# Redesigning a minibinder for an ASCH domain-containing protein

The target was an ASCH domain-containing protein.

Target sequence: MNEQIKQYWHEFCQKHNLDYETPVEAWAFGATQKDADELASLVDKGIKTATTSAYELYSKDETVPKTGEWSIILDGNQQPVCVIRECCVEIIPYNLISKEHAYHEGEGDRSYEHWRRVHDDFFTREYKEVGKEFYPQAPMVCEVFEKVE

Starting minibinder: MLKIGGLGIMFKKVRDIVVLIDEETGYSTIIPENEFKKIVEDIDTEKAYEALQNLNINGYGASPEEVEEVKEKFYNVLKEHKEEILKYVS

The predicted pose of the binder on its target:
Amino acid sequence: MNEQIKQYWHEFCQKHNLDYETPVEAWAFGATQKDADELASLVDKGIKTATTSAYELYSKDETVPKTGEWSIILDGNQQPVCVIRECCVEIIPYNLISKEHAYHEGEGDRSYEHWRRVHDDFFTREYKEVGKEFYPQAPMVCEVFEKVE
Amino acid sequence: MLKIGGLGIMFKKVRDIVVLIDEETGYSTIIPENEFKKIVEDIDTEKAYEALQNLNINGYGASPEEVEEVKEKFYNVLKEHKEEILKYVS
Repeated sequence: MNEQIKQYWHEFCQKHNLDYETPVEAWAFGATQKDADELASLVDKGIKTATTSAYELYSKDETVPKTGEWSIILDGNQQPVCVIRECCVEIIPYNLISKEHAYHEGEGDRSYEHWRRVHDDFFTREYKEVGKEFYPQAPMVCEVFEKVE
Repeated sequence: MLKIGGLGIMFKKVRDIVVLIDEETGYSTIIPENEFKKIVEDIDTEKAYEALQNLNINGYGASPEEVEEVKEKFYNVLKEHKEEILKYVS
């Protein structure tokens, strides 16, 4: 975590009466700078309160986020936008992700049809990049979170 | 991935979980690997059968009857091919 992001976190902790040593991760949504900007904006506006990632593609050292964990959401230029806290994390087969979850991801018209079309393409590409074939039953890490600031 | 010939069941070990898929319907369930291994090791017991009956089988539009059929299919395949499956998840 660079000094700018560390300072942002310390200011947040001071404002919210949290220990400065409280664990936090800083990261950006999506694959591109444009995606990161757009998705961070949706979180900042309270529109996006959920996200989905492919459990199979987590690196060996990565862990599934846990309820109560803090994150700093970064934009496409690695600048802090807001702080979120994990509310609920479940592993769900991709083809069983609910329309309610898709709505809370906040993308486009917030429909399941739009979400499914975008994420079919996204996960097909992600799996292909690591030499794997995407399939409808792929286990997905489904996170629900809330913006704190 | 492990396919048990002609039966249309796939087993995918993904990190610390196992994905069971009925190829004919696309219906599936996810089980922690250690729990799955115990179920298969004890497959001849009523406790293992009950554990399989309590699986959350999911599929778009699946009826209760279809869910029961898939659960029975999973159980029969695991029981009949116990040793091959244990090799795969070990």

Every structure and binding effect described here came from prediction, and none is a laboratory result.

## Round 1: K12L, V19R and N58K

We began with three binder residues: K12 lay against the target's Y135, V19 against its P139 and N58 against its L96. With these changes the modelled interface deteriorated, and the starting design remained the running best. The variant could not be placed reliably. An arginine may have suited the nonpolar proline ring poorly, but any of the three could have been responsible.

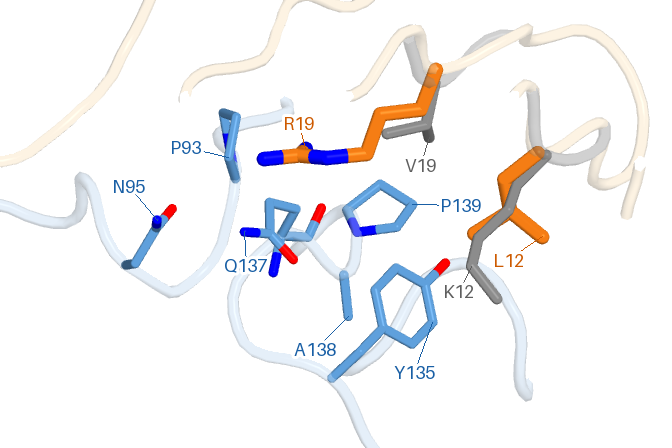
V19R and K12L, overlaid on the earlier pose near target P93, Y135, Q137 and P139, with old side chains gray, new ones orange and target residues blue. Here and below, any dashes link polar atoms that lie close in one sampled model; only those that persist from model to model count as bonds in the text.

## Round 2: I17L, G26A and S28K

The binder's I17 touched target Y55 and P139. Target Q137 hydrogen-bonded with the backbone of G26 and rested against S28. The variant underperformed in silico and was dropped. Its position on the target was uncertain; larger side chains may have crowded Q137, though the reshaped residue 17 was also a suspect.

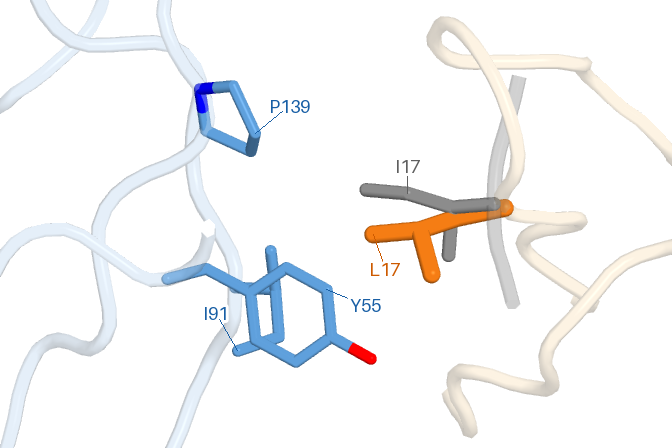
I17L with target Y55, I91 and P139.

## Round 3: K12V and I21T

Both original binder residues met target Y135, and I21 also reached Q137. Computed binding went down, so neither change was kept. No dependable binding arrangement emerged. Threonine offers less nonpolar surface than isoleucine, which might have mattered beside a tyrosine ring.

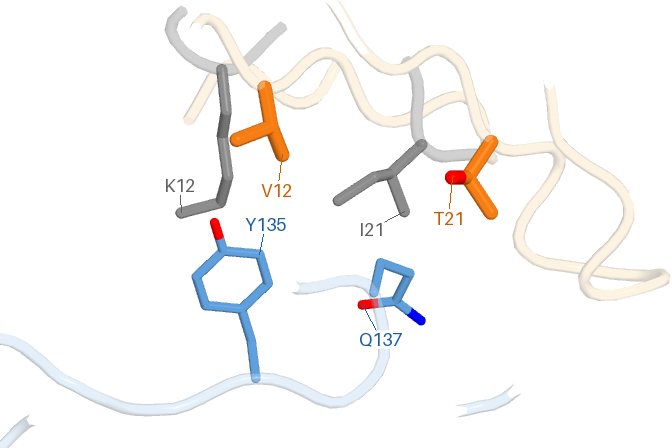
I21T and K12V with target Y135 and Q137.

## Round 4: R15I

From a binder loop, R15 lay against target Y55 and Y58 and hydrogen-bonded to the backbone of target Y58, S59 and E62. This change alone was expected to hurt, and was discarded. The binder no longer had a well-defined placement, plausibly because an isoleucine side chain cannot donate hydrogen bonds to that target loop.

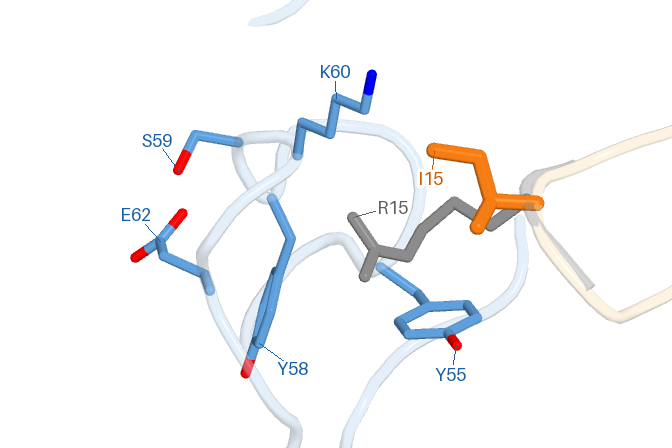
R15I, overlaid on the earlier pose beside target Y55, Y58, S59 and E62.

## Round 5: N58M and Y60E

In another binder loop, N58 sat against target L96, which Y60 only grazed. The modelled interface improved, and this became the running best. M58 reached both P93 and L96 on the target, while E60 remained marginal. A flexible, nonpolar methionine seemed well matched to that patch, although the two changes were never separated.

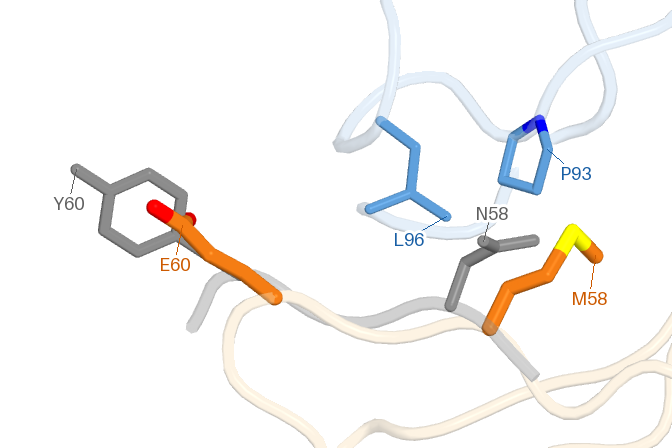
N58M and Y60E with target P93 and L96.

## Round 6: R15S and E60D

Binder R15 still held the target loop and now also hydrogen-bonded to target Y55; binder E60 just brushed L96. Computed binding fell sharply, and we left the pair behind. The prediction settled on no trustworthy arrangement. Serine was probably too short to replace arginine, echoing round 4, though E60D may have contributed.

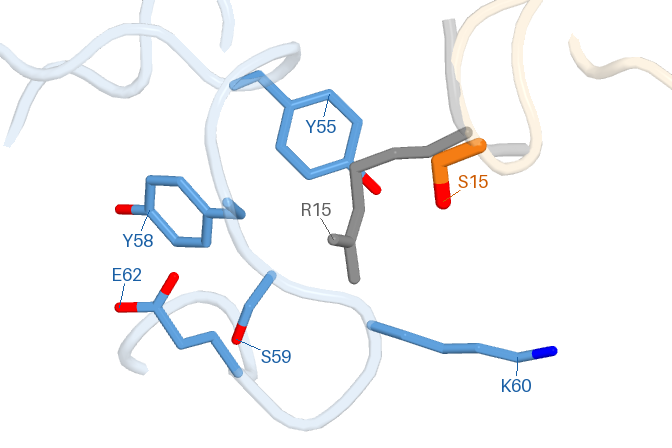
R15S, overlaid on the earlier pose near target Y55, Y58, S59 and E62.

## Round 7: I21Y

The binder's I21 bridged target Y135 and Q137. The tyrosine variant was expected to be a weaker binder, so isoleucine stayed. Y21 touched only Q137, which lost its hydrogen bond to binder G26 and its contact with S28. Binder M1 picked up target Y135, and I30 picked up I91, apparently without making up for a bulky ring disturbing the fit around Q137.

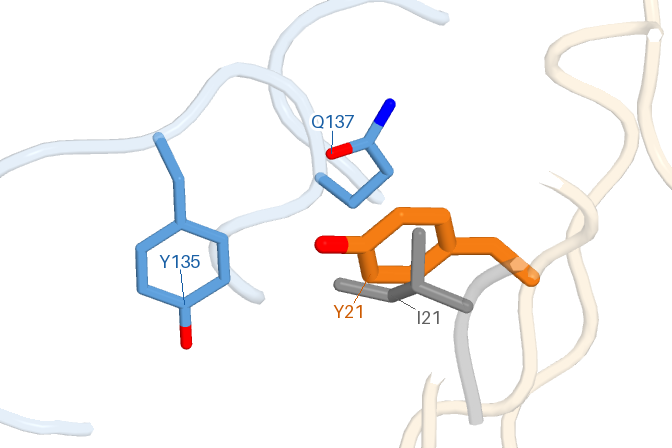
I21Y with target Y135 and Q137.

## Round 8: V14F and V19I

Both binder valines touched target P139, and V14 also met Y55 and E56. Enlarging them underperformed in silico, and the running best stood. F14 kept Y55 and E56 but lost P139, which I19 retained and binder I30 gained. Binder R15 no longer rested against target Y58. The extra bulk may have shifted a closely fitted surface.

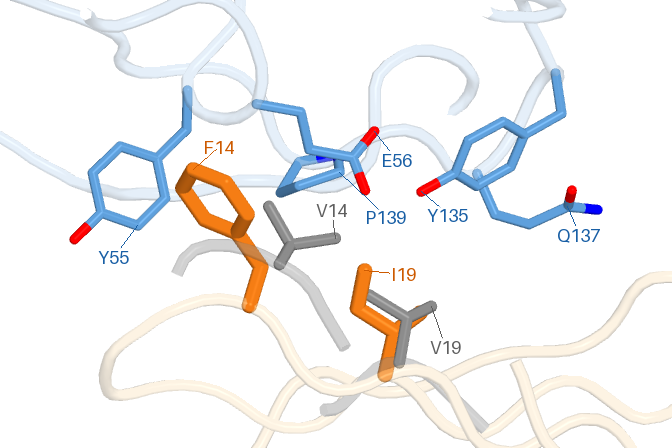
V14F and V19I with target Y55, E56 and P139.

## Round 9: F11I and N34D

Neither F11, on a binder strand, nor N34, in a binder helix, had any lasting contact with the target. Computed binding went up, and both changes were carried forward. The new residues also made no lasting contact, so the interface offered no explanation.

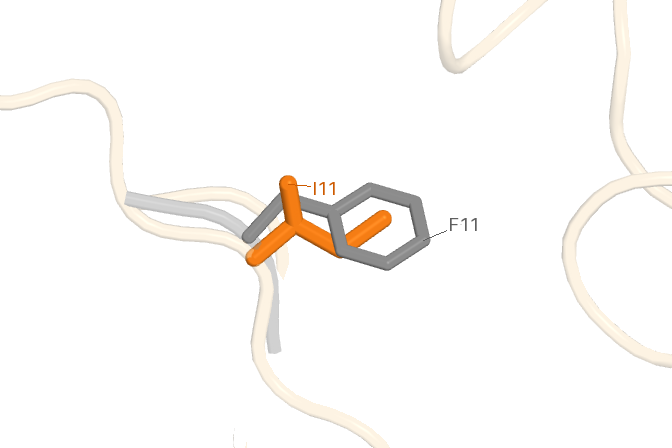
F11I, with no target residue near enough to draw.

## Round 10: V14E and M58K

In the running best, V14 contacted target E56 and P139, and M58 covered target P93 and L96. The modelled interface deteriorated badly, and both changes were rejected. E14 touched Y55 and E56 but left P139, putting its negative charge close to that of E56. K58 kept only L96. Binder R15 lost its hydrogen bond to the target's Y58 backbone, while I17 gained target I91 and I30 gained P139. Charge repulsion and poorer coverage of the prolines were both plausible causes.

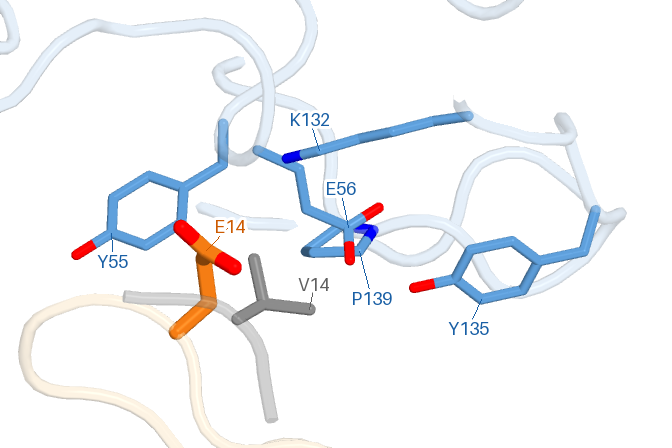
V14E with target Y55, E56 and P139.

## Round 11: V14I and E60G

Again binder V14 started against target E56 and P139, with binder E60 at the fringe of L96. This pair was expected to hurt considerably and was set aside. Yet I14 kept both partners and added target Y55, R15 gained a hydrogen bond to that tyrosine, and G60 still skimmed L96. The contacts did not explain the loss; glycine might have loosened the binder's loop.

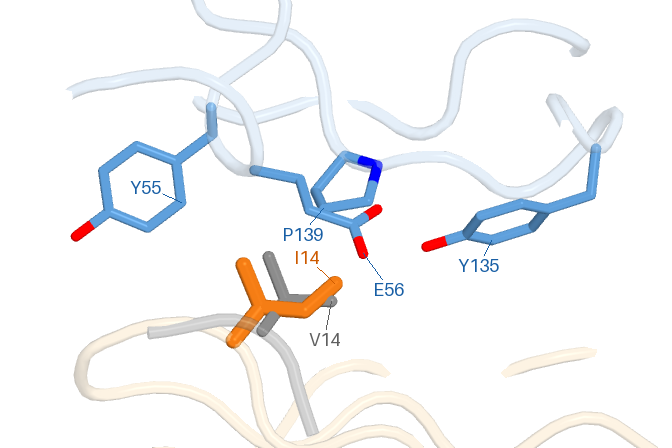
V14I with target Y55, E56 and P139.

## Round 12: K12A

Binder K12 now formed a salt bridge with target E56 and leaned on Y135. The alanine variant outperformed the running best in silico and replaced it. The salt bridge was gone and A12 scarcely reached Y135, but binder M1 now lay against that ring. Trimming the lysine may have made room for methionine. Leucine and valine here had appeared only alongside other changes, so their own effects remained unknown.

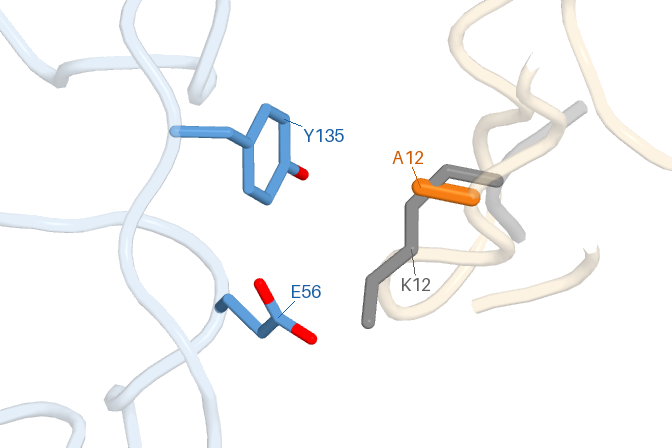
K12A with target E56 and Y135.

## Round 13: G5K, L7G and K13E

Binder loop residues G5 and L7 had no consistent target partner, and K13 only brushed target E56. The trio was expected to help, giving a new running best. None of the replacements held a contact with the target. Any benefit may have come through the binder's own shape or charge.

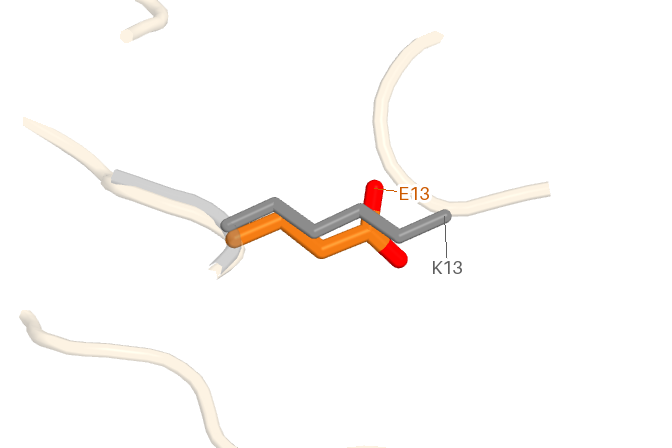
K13E, with no target residue close enough to show.

## Round 14: M1W and V19H

The binder's M1 rested on target Y135, and V19 on P139. Computed binding dropped steeply, so both originals were retained. The variant had no reliable placement. As with arginine in round 1, a larger polar residue at 19 may have fitted the proline badly, though tryptophan's bulk could also have been responsible.

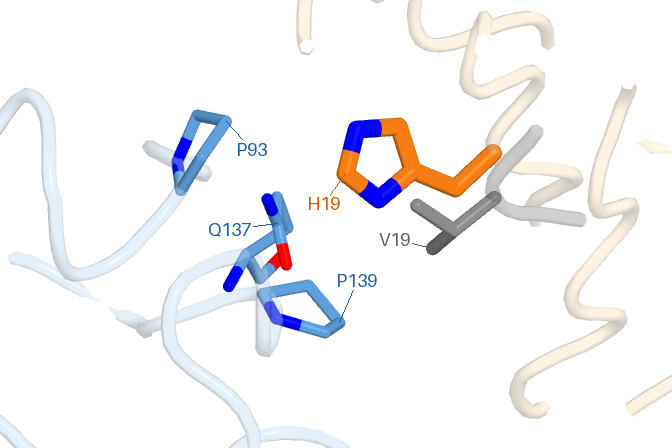
V19H with target P93, Q137 and P139.

## Round 15: R15Y and D16W

Binder R15 gripped the backbone of target Y58, S59 and E62 and lay against Y55 and Y58, while D16 hydrogen-bonded to Y55. The doubly aromatic variant was expected to be a much weaker binder and went no further. Its docking was uncertain, probably because the rings could not reproduce those hydrogen bonds.

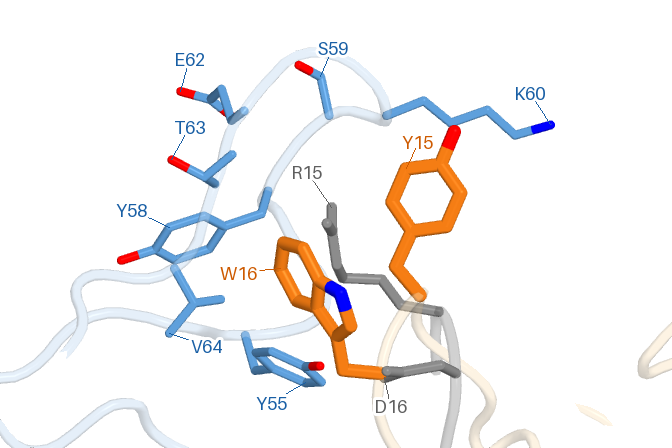
R15Y and D16W with target Y55, Y58, S59 and E62.

## Round 16: S28E

On a binder strand, S28 sat against target Q137. The modelled interface deteriorated markedly with this single change, and serine stayed. No credible arrangement was found. Together with the lysine in round 2, this suggested that the site tolerated long, charged side chains poorly.

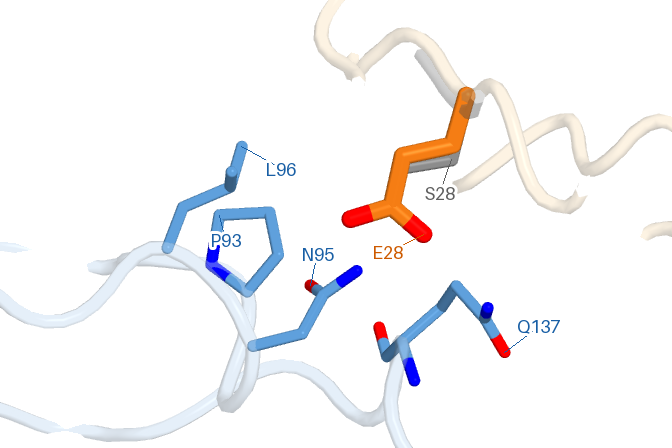
S28E with target P93, N95, L96 and Q137.

## The final design

The overall best came from round 13 and carried G5K, L7G, F11I, K12A, K13E, N34D, N58M and Y60E. It far outperformed the starting design in silico, with a confidently predicted interface.

Final sequence: MLKIKGGGIMIAEVRDIVVLIDEETGYSTIIPEDEFKKIVEDIDTEKAYEALQNLNIMGEGASPEEVEEVKEKFYNVLKEHKEEILKYVS

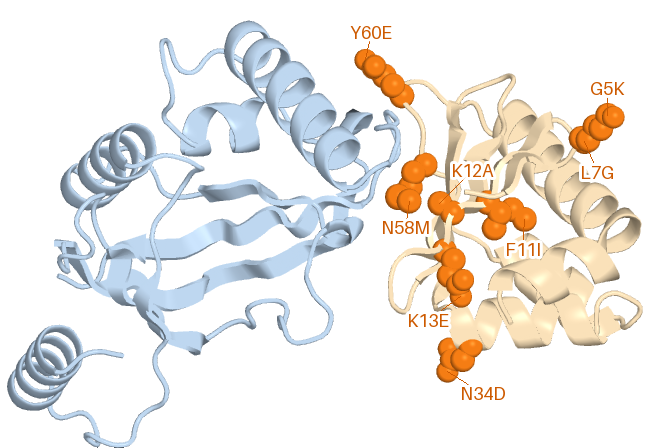
The whole final complex, with the target pale blue, the binder pale orange and side chains that differ from the start as orange spheres.

## What this target wants from a binder

The predictions favored arginine at binder position 15, reaching the backbone of target Y58, S59 and E62, with D16 hydrogen-bonding to target Y55. Beside these, they favored compact nonpolar side chains: V14, I17 and V19 around target P139, I21 against Y135 and Q137, and I30 on P93. Small residues, G26 and S28, accompanied target Q137.

At the edges, the preferred designs had alanine at binder position 12, with M1 on target Y135, and methionine at 58 across target P93 and L96.

The predictions argued most directly against replacing binder R15, placing tyrosine at 21 or placing glutamate at 28. Evidence from combined changes also discouraged bulk or charge at 14 and 19, especially an acid near target E56, and lysine at 58. Extra contacts alone did not guarantee better computed binding.